Target, ribosomal protein S18-alanine N-acetyltransferase from Methanopyri: MTGAEGVRYTDRYGNPILVRRAKKSDLPRITEIEELAFPKSPYPTYVFLWNLSCNPEGFLVAERCGEVAGYIIFETRPLSGEGHIVSIAVHPDHRRVGVGTVLMAEAERRIAEAGYDVVRLEVRESNFGARRFYERLGYRPERRVPRYYDDGETAIVMVKELRRDEEASPSRRVDR

Starting design, a 63-residue minibinder: MTPEDRRLRRQLRRALIRFQEIVTSEEPDQAALAAVTARINDLKEQLGGVPTYPRWDDEDDDQ

Backbone model:
Amino acid sequence: MTGAEGVRYTDRYGNPILVRRAKKSDLPRITEIEELAFPKSPYPTYVFLWNLSCNPEGFLVAERCGEVAGYIIFETRPLSGEGHIVSIAVHPDHRRVGVGTVLMAEAERRIAEAGYDVVRLEVRESNFGARRFYERLGYRPERRVPRYYDDGETAIVMVKELRRDEEASPSRRVDR
Amino acid sequence: MTPEDRRLRRQLRRALIRFQEIVTSEEPDQAALAAVTARINDLKEQLGGVPTYPRWDDEDDDQ
């Protein structure tokens, strides 16, 4: 974990991406991103307010080019022994440069640091773009859940086992 | 989704709306905030690995 300001990554063109905890002042921008990414079914504000208050370590934003470019919400679930990706969205002006990959990587890193080695998420069966994105990141389909979404669409539950090669050796982060 | 899961999701939505009402009030009632926070955490635990928070197009109690 870095200090108070967050963790630094690089987009595919070498521009910096800063991943940090979301703060209340981010909400107007997060809401804009949410409505652009999920125009028919955006999360209501109370979902974001709850996570800011009670899941602050699982609510991150990515800053790129002087603005919030995307967000991720994730949870750790002790009873099921897993991490769970609740939601991820990237502003259209910041897509295809690695912001989503960075957000997922940082969430997975924090889930692993918390002691969990499995991550799950749900995605609409018809959302082939998101499914391909998760597959590139090492997620695989695990099962279908009929009528998961309120419009009756099936969800695909996707799962990733986080690598456990030598995870107990944290000094491996000497890379550039 | 089971009928029990649907009931728990409806209760979770109501509790989240109540949470929002409390935290956006001029003087949040701290006892009410603690109670609704505990309620939300209990509901989420009962749901376990069942689905994420309700989305905008979820309809429940207001039908």

The site comprised a target helix bearing Y46, L49 and W50, a strand carrying E75, and loops around S41 and Y148. The binder met it with two helices and a trailing loop. All structures and effects on binding described here came from computational prediction, not from laboratory measurement. Each candidate was made by changing the baseline, the best binder up to that point.

Per the model, T24→V + Y53→L probably left recognition of the target intact, and the baseline stood. Binder position 24 only grazed target L49 with either residue. Binder Y53 had nestled among target Y43, V47, W50, N51, E75 and V86, hydrogen-bonding to W50 and E75, whereas leucine made just a backbone hydrogen bond to Y43. A new salt bridge from binder R13 to target D150 may have compensated.

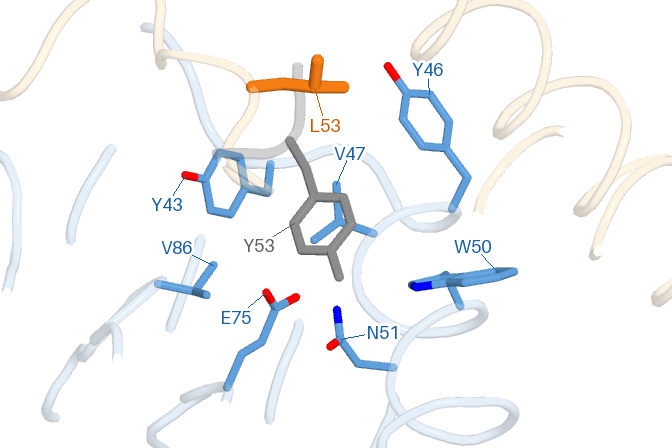
Y53→L near target Y43, W50 and E75, with the old side chain gray, the new one orange and target residues blue. Throughout, dashed lines are the polar contacts of just the one model drawn; some don't hold up in repeat predictions, and the text doesn't count them.

With K44→V + E45→I, the binder was predicted to grip more loosely than the baseline, and the pair was dropped. In the second helix, valine could not replace the lysine's salt bridge to target E75, and isoleucine scarcely reached target L79, against which the glutamate had rested. The pose also shifted.

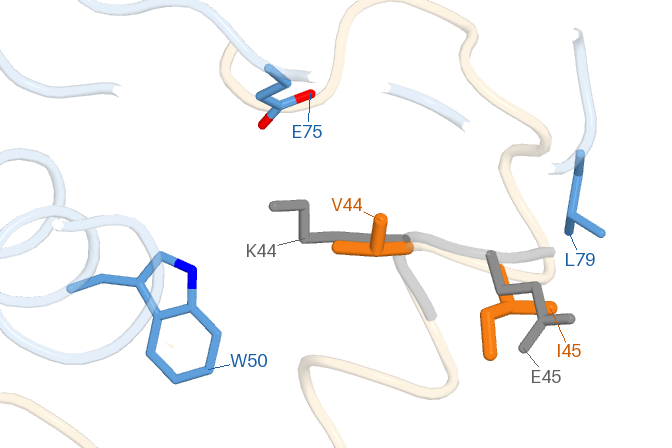
K44→V + E45→I beside target W50, E75 and L79.

T37→I + W56→R was a predicted gain for binding and became the baseline. The larger, nonpolar isoleucine in the second helix kept contact with target W50 and added C54, which binder F19 now reached too. In the loop, arginine exchanged the tryptophan's contact with target S41 for a hydrogen bond between its own backbone and that of target P42. Either change could have been responsible.

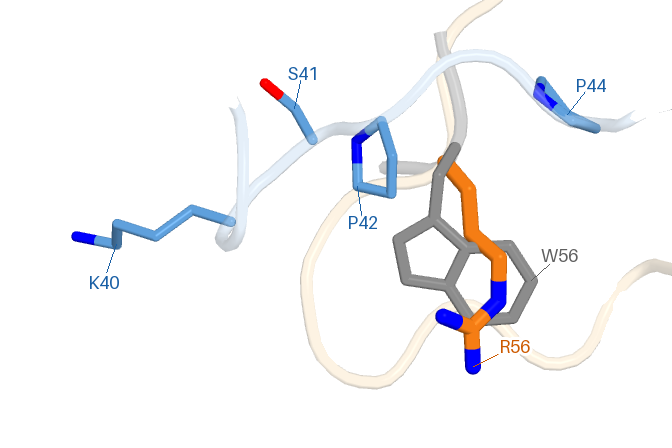
W56→R beside target K40, S41, P42 and P44.

Once I40→V + P51→F was made, the modelled interaction was strengthened, and both changes were carried forward. The smaller valine in the second helix still lay against target W50. In the loop, proline had leaned on target Y148; phenylalanine instead met target R77 and hydrogen-bonded to Y148 through its backbone. Replacing proline frees a backbone amide and relaxes the chain, which may have helped.

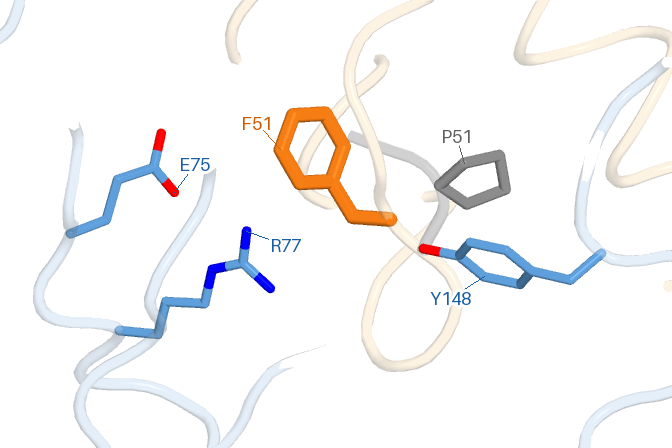
P51→F with target E75, R77 and Y148.

L16→F + F51→P probably impaired binding, according to the model, and was not kept. Binder position 16, in the first helix, touched target Y46 and W50 with either side chain. Restoring proline gave up the contact with target R77 and the hydrogen bond to Y148, while binder F19 lost target C54.

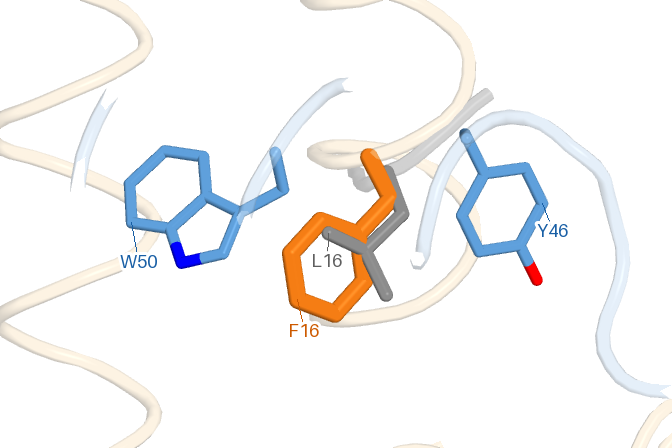
L16→F beside target Y46 and W50.

Per the model, L16→F + F19→I probably impaired recognition severely, and it was discarded. Binder F16 again found no new partners. Further along the first helix, F19 had spanned target L49, W50, S53 and C54, but isoleucine reached only W50. This suggested that the patch suited a broad aromatic ring, although the change at 19 was not tested alone.

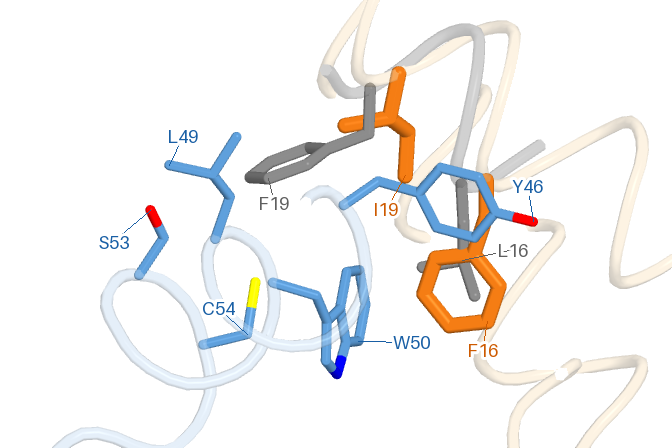
L16→F + F19→I with target Y46, L49, W50, S53 and C54.

With N41→Y + D58→N, the binder was expected to grip about as tightly as the baseline, which was retained. Tyrosine in the second helix rested on target W50 as asparagine had, so its ring brought no additional partner. In the loop, binder position 58 lost only a glancing contact with target S41.

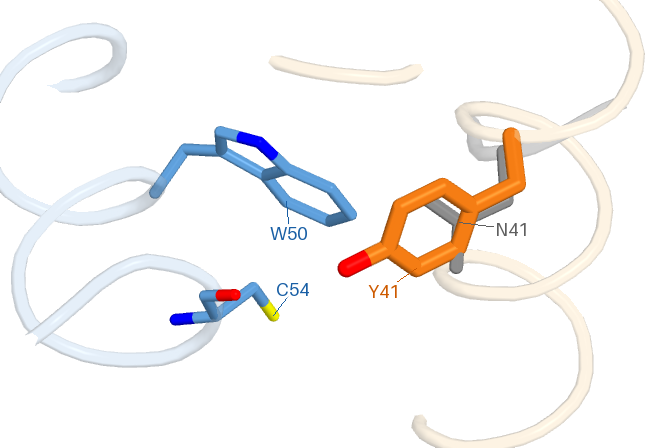
N41→Y near target W50 and C54.

R13→M + K44→D was a large predicted loss for binding and was set aside. In the first helix, methionine replaced a hydrogen bond to target Y46 with nonpolar contact. Aspartate abolished the salt bridge to target E75, and the pose moved. An acid at this position might also have been repelled by that glutamate.

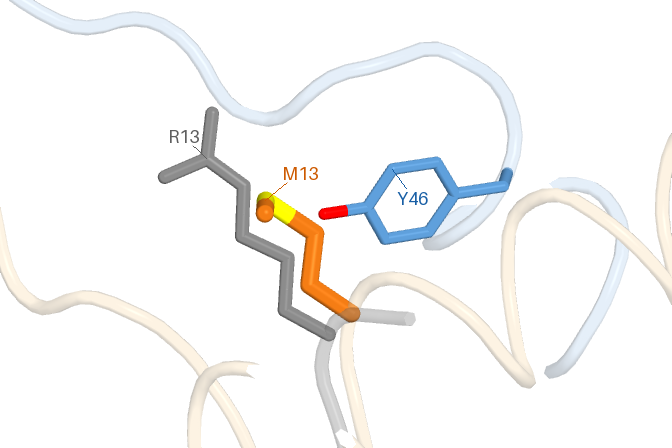
R13→M beside target Y46.

Once R13→F + V40→I was made, the computed interaction was undermined, so the baseline stood. Phenylalanine lay against target Y46 but could not hydrogen-bond to it as arginine had, while isoleucine, like valine, touched target W50. The binder shifted, its R9 losing a salt bridge to target D150 and its R56 losing hold of target P42.

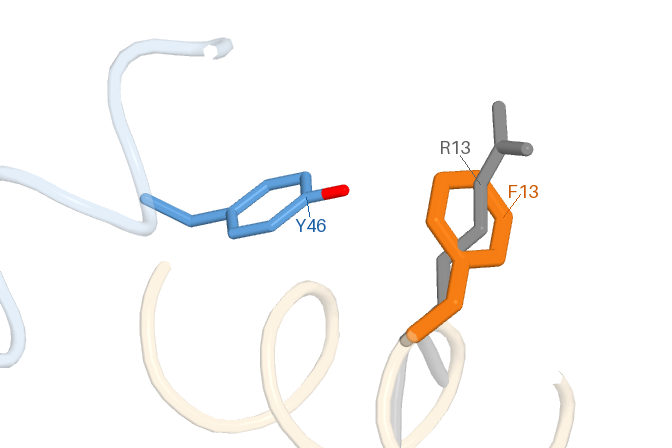
R13→F beside target Y46.

R56→I + D58→T probably made no difference to predicted binding and was not adopted. Isoleucine gave up the arginine's salt bridge to target E35, but it met P44 and kept the backbone hydrogen bond to P42 despite a shift in pose. That bond requires no particular side chain, which may explain the tolerance. Threonine lost the aspartate's faint contact with target S41.

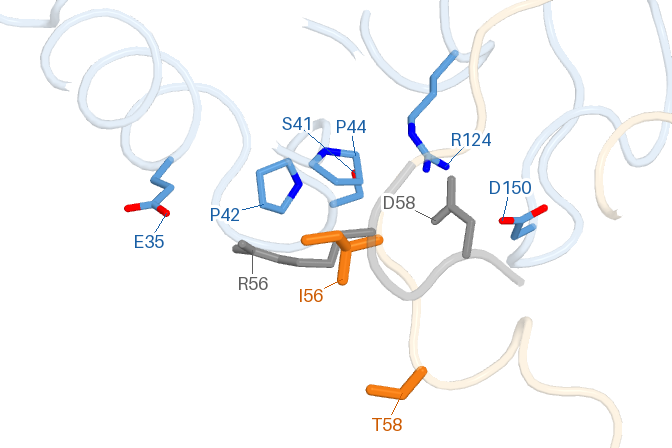
R56→I + D58→T near target E35, S41, P42 and P44.

Per the model, R9→N + K44→P probably impaired recognition greatly, and it was rejected. Binder R9, in the first helix, had paired with target D150 and hydrogen-bonded to the backbone of Y148, while binder K44 had paired with target E75. Neither replacement held a stable contact. Proline may also have strained the second helix.

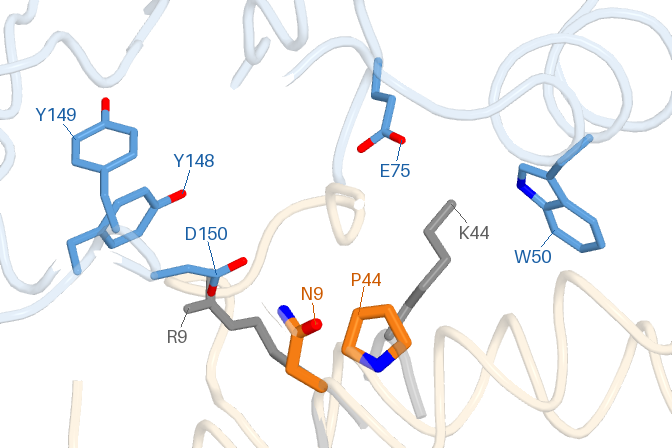
R9→N + K44→P with target W50, E75, Y148 and D150.

With Q20→A + T52→R, the binder was predicted to grip more tightly than the baseline, and this candidate replaced it. Alanine in the first helix still touched target Y46, but gave up a hydrogen bond to its backbone and contact with L49. In the loop, arginine kept the threonine's contact with target Y148, adding a hydrogen bond to its backbone and a salt bridge to D150. Binder R9 and F51 lost their own bonds to Y148. The long, positive side chain plausibly suited this acidic target loop, though the alanine's share was unresolved.

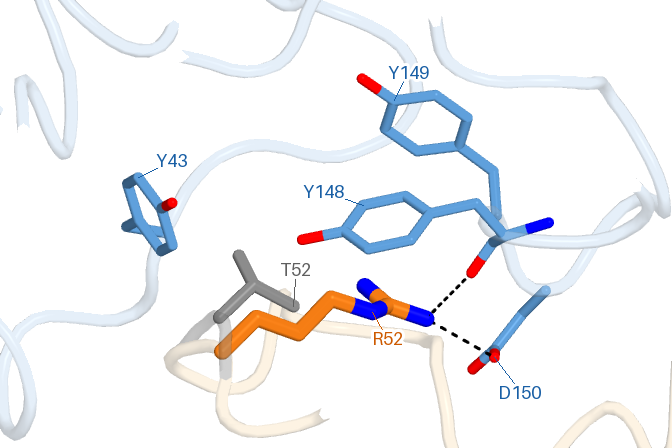
T52→R with target Y43, Y148, Y149 and D150.

V40→I + R52→S was a computed loss for binding and was not carried forward. Binder position 40 stayed against target W50. The short, uncharged serine only brushed target Y148, forfeiting both the hydrogen bond there and the salt bridge to D150, which seemed the likelier cause.

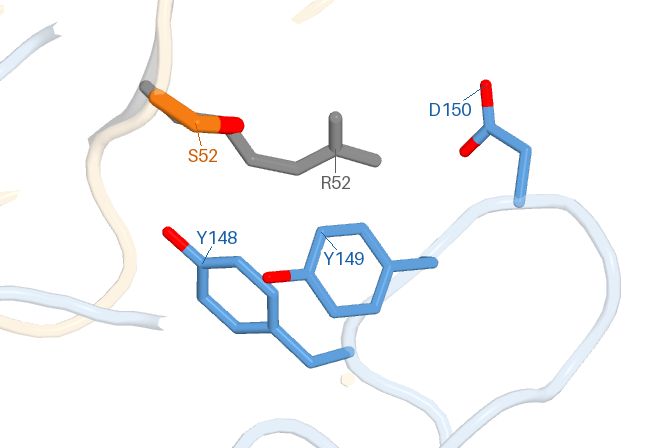
R52→S beside target Y148, Y149 and D150.

Once K44→I + P54→V was made, the modelled interaction was weakened, and the baseline was kept. Isoleucine lost the salt bridge to target E75 and merely skimmed W50. In the loop, proline had sat against target Y46 and V47, whereas valine met Y148 and Y149 in an altered pose. Binder R52 also lost its polar bonds to target Y148 and D150.

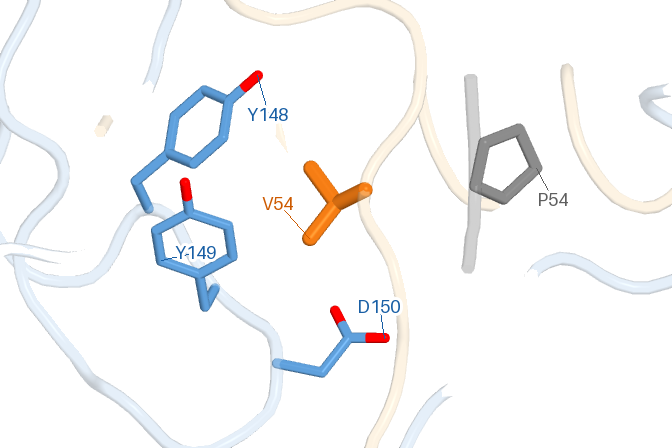
P54→V near target Y148, Y149 and D150, with the old binder laid onto the new pose.

F51→Y + D58→N probably impaired binding in the prediction and was dropped. Binder F51 by then lay only lightly against target E75, R77 and Y148, and tyrosine retained just the last of these. Asparagine removed a contact with target D150, along with a close approach of like charges. These small differences did not clearly explain the result.

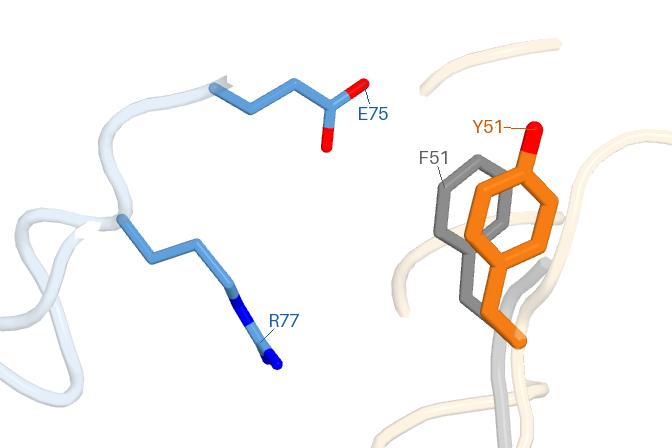
F51→Y near target E75 and R77.

Per the model, R56→E + Q63→E probably left recognition intact, and the baseline was unchanged. Reversing the charge at binder position 56 removed the salt bridge to target E35, yet the backbone bond to P42 persisted and contact extended to P44. The binder's terminal residue lost only a marginal contact with target D151.

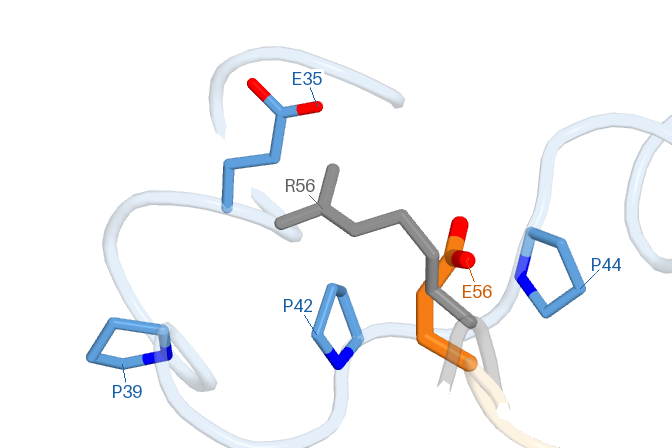
R56→E with target E35, P39, P42 and P44.

With F51→P + Y53→F, the binder was expected to grip more loosely than the baseline, and neither change was kept. Proline only grazed target Y148. Phenylalanine stayed among target Y43, V47, W50 and V86 but lacked the hydroxyl for hydrogen bonds to W50 and E75, and the pose shifted. Because leucine had earlier lost those bonds without a net penalty, the proline may have contributed.

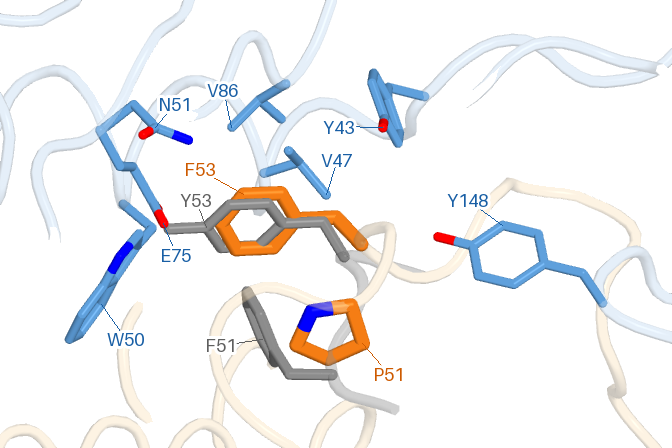
F51→P + Y53→F with target Y43, W50, E75 and Y148.

The best design overall carried Q20→A + T37→I + I40→V + P51→F + T52→R + W56→R. It was predicted to bind far better than the start, with a confidently modelled interface.

Its sequence was: MTPEDRRLRRQLRRALIRFAEIVTSEEPDQAALAAVIARVNDLKEQLGGVFRYPRRDDEDDDQ

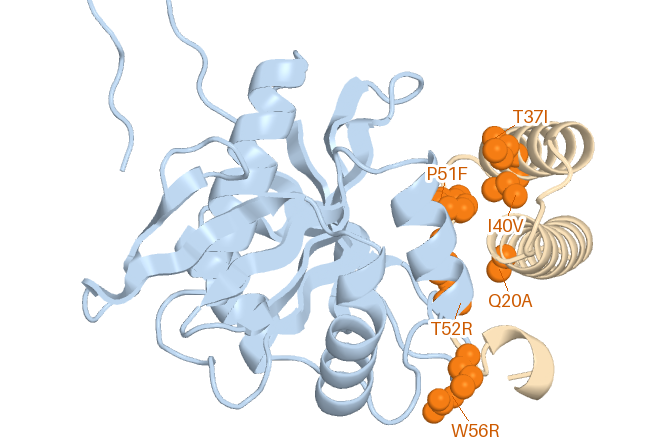
The final complex, with the target pale blue, the binder pale orange and side chains that differ from the start as orange spheres.

Since changes came in pairs, preferences at single positions remained inferences. The predictions favored a largely nonpolar face over the target helix from Y46 to C54, supplied by binder L16, F19, A20, I37 and V40. Around it they favored positive side chains, with binder K44 facing target E75 and binder R9 and R52 facing target D150. In the binder's loop, phenylalanine fared best at 51, and Y53 made extensive contacts, although one candidate tolerated leucine there. Position 56 accepted arginine, isoleucine or glutamate, each keeping the backbone bond to target P42. The changes to avoid were those found only in candidates predicted to bind worse: above all any replacement of binder K44, but also shortening R9 or R52, a nonpolar residue at 13, phenylalanine at 16, isoleucine at 19, and a return to isoleucine at 40 or proline at 51.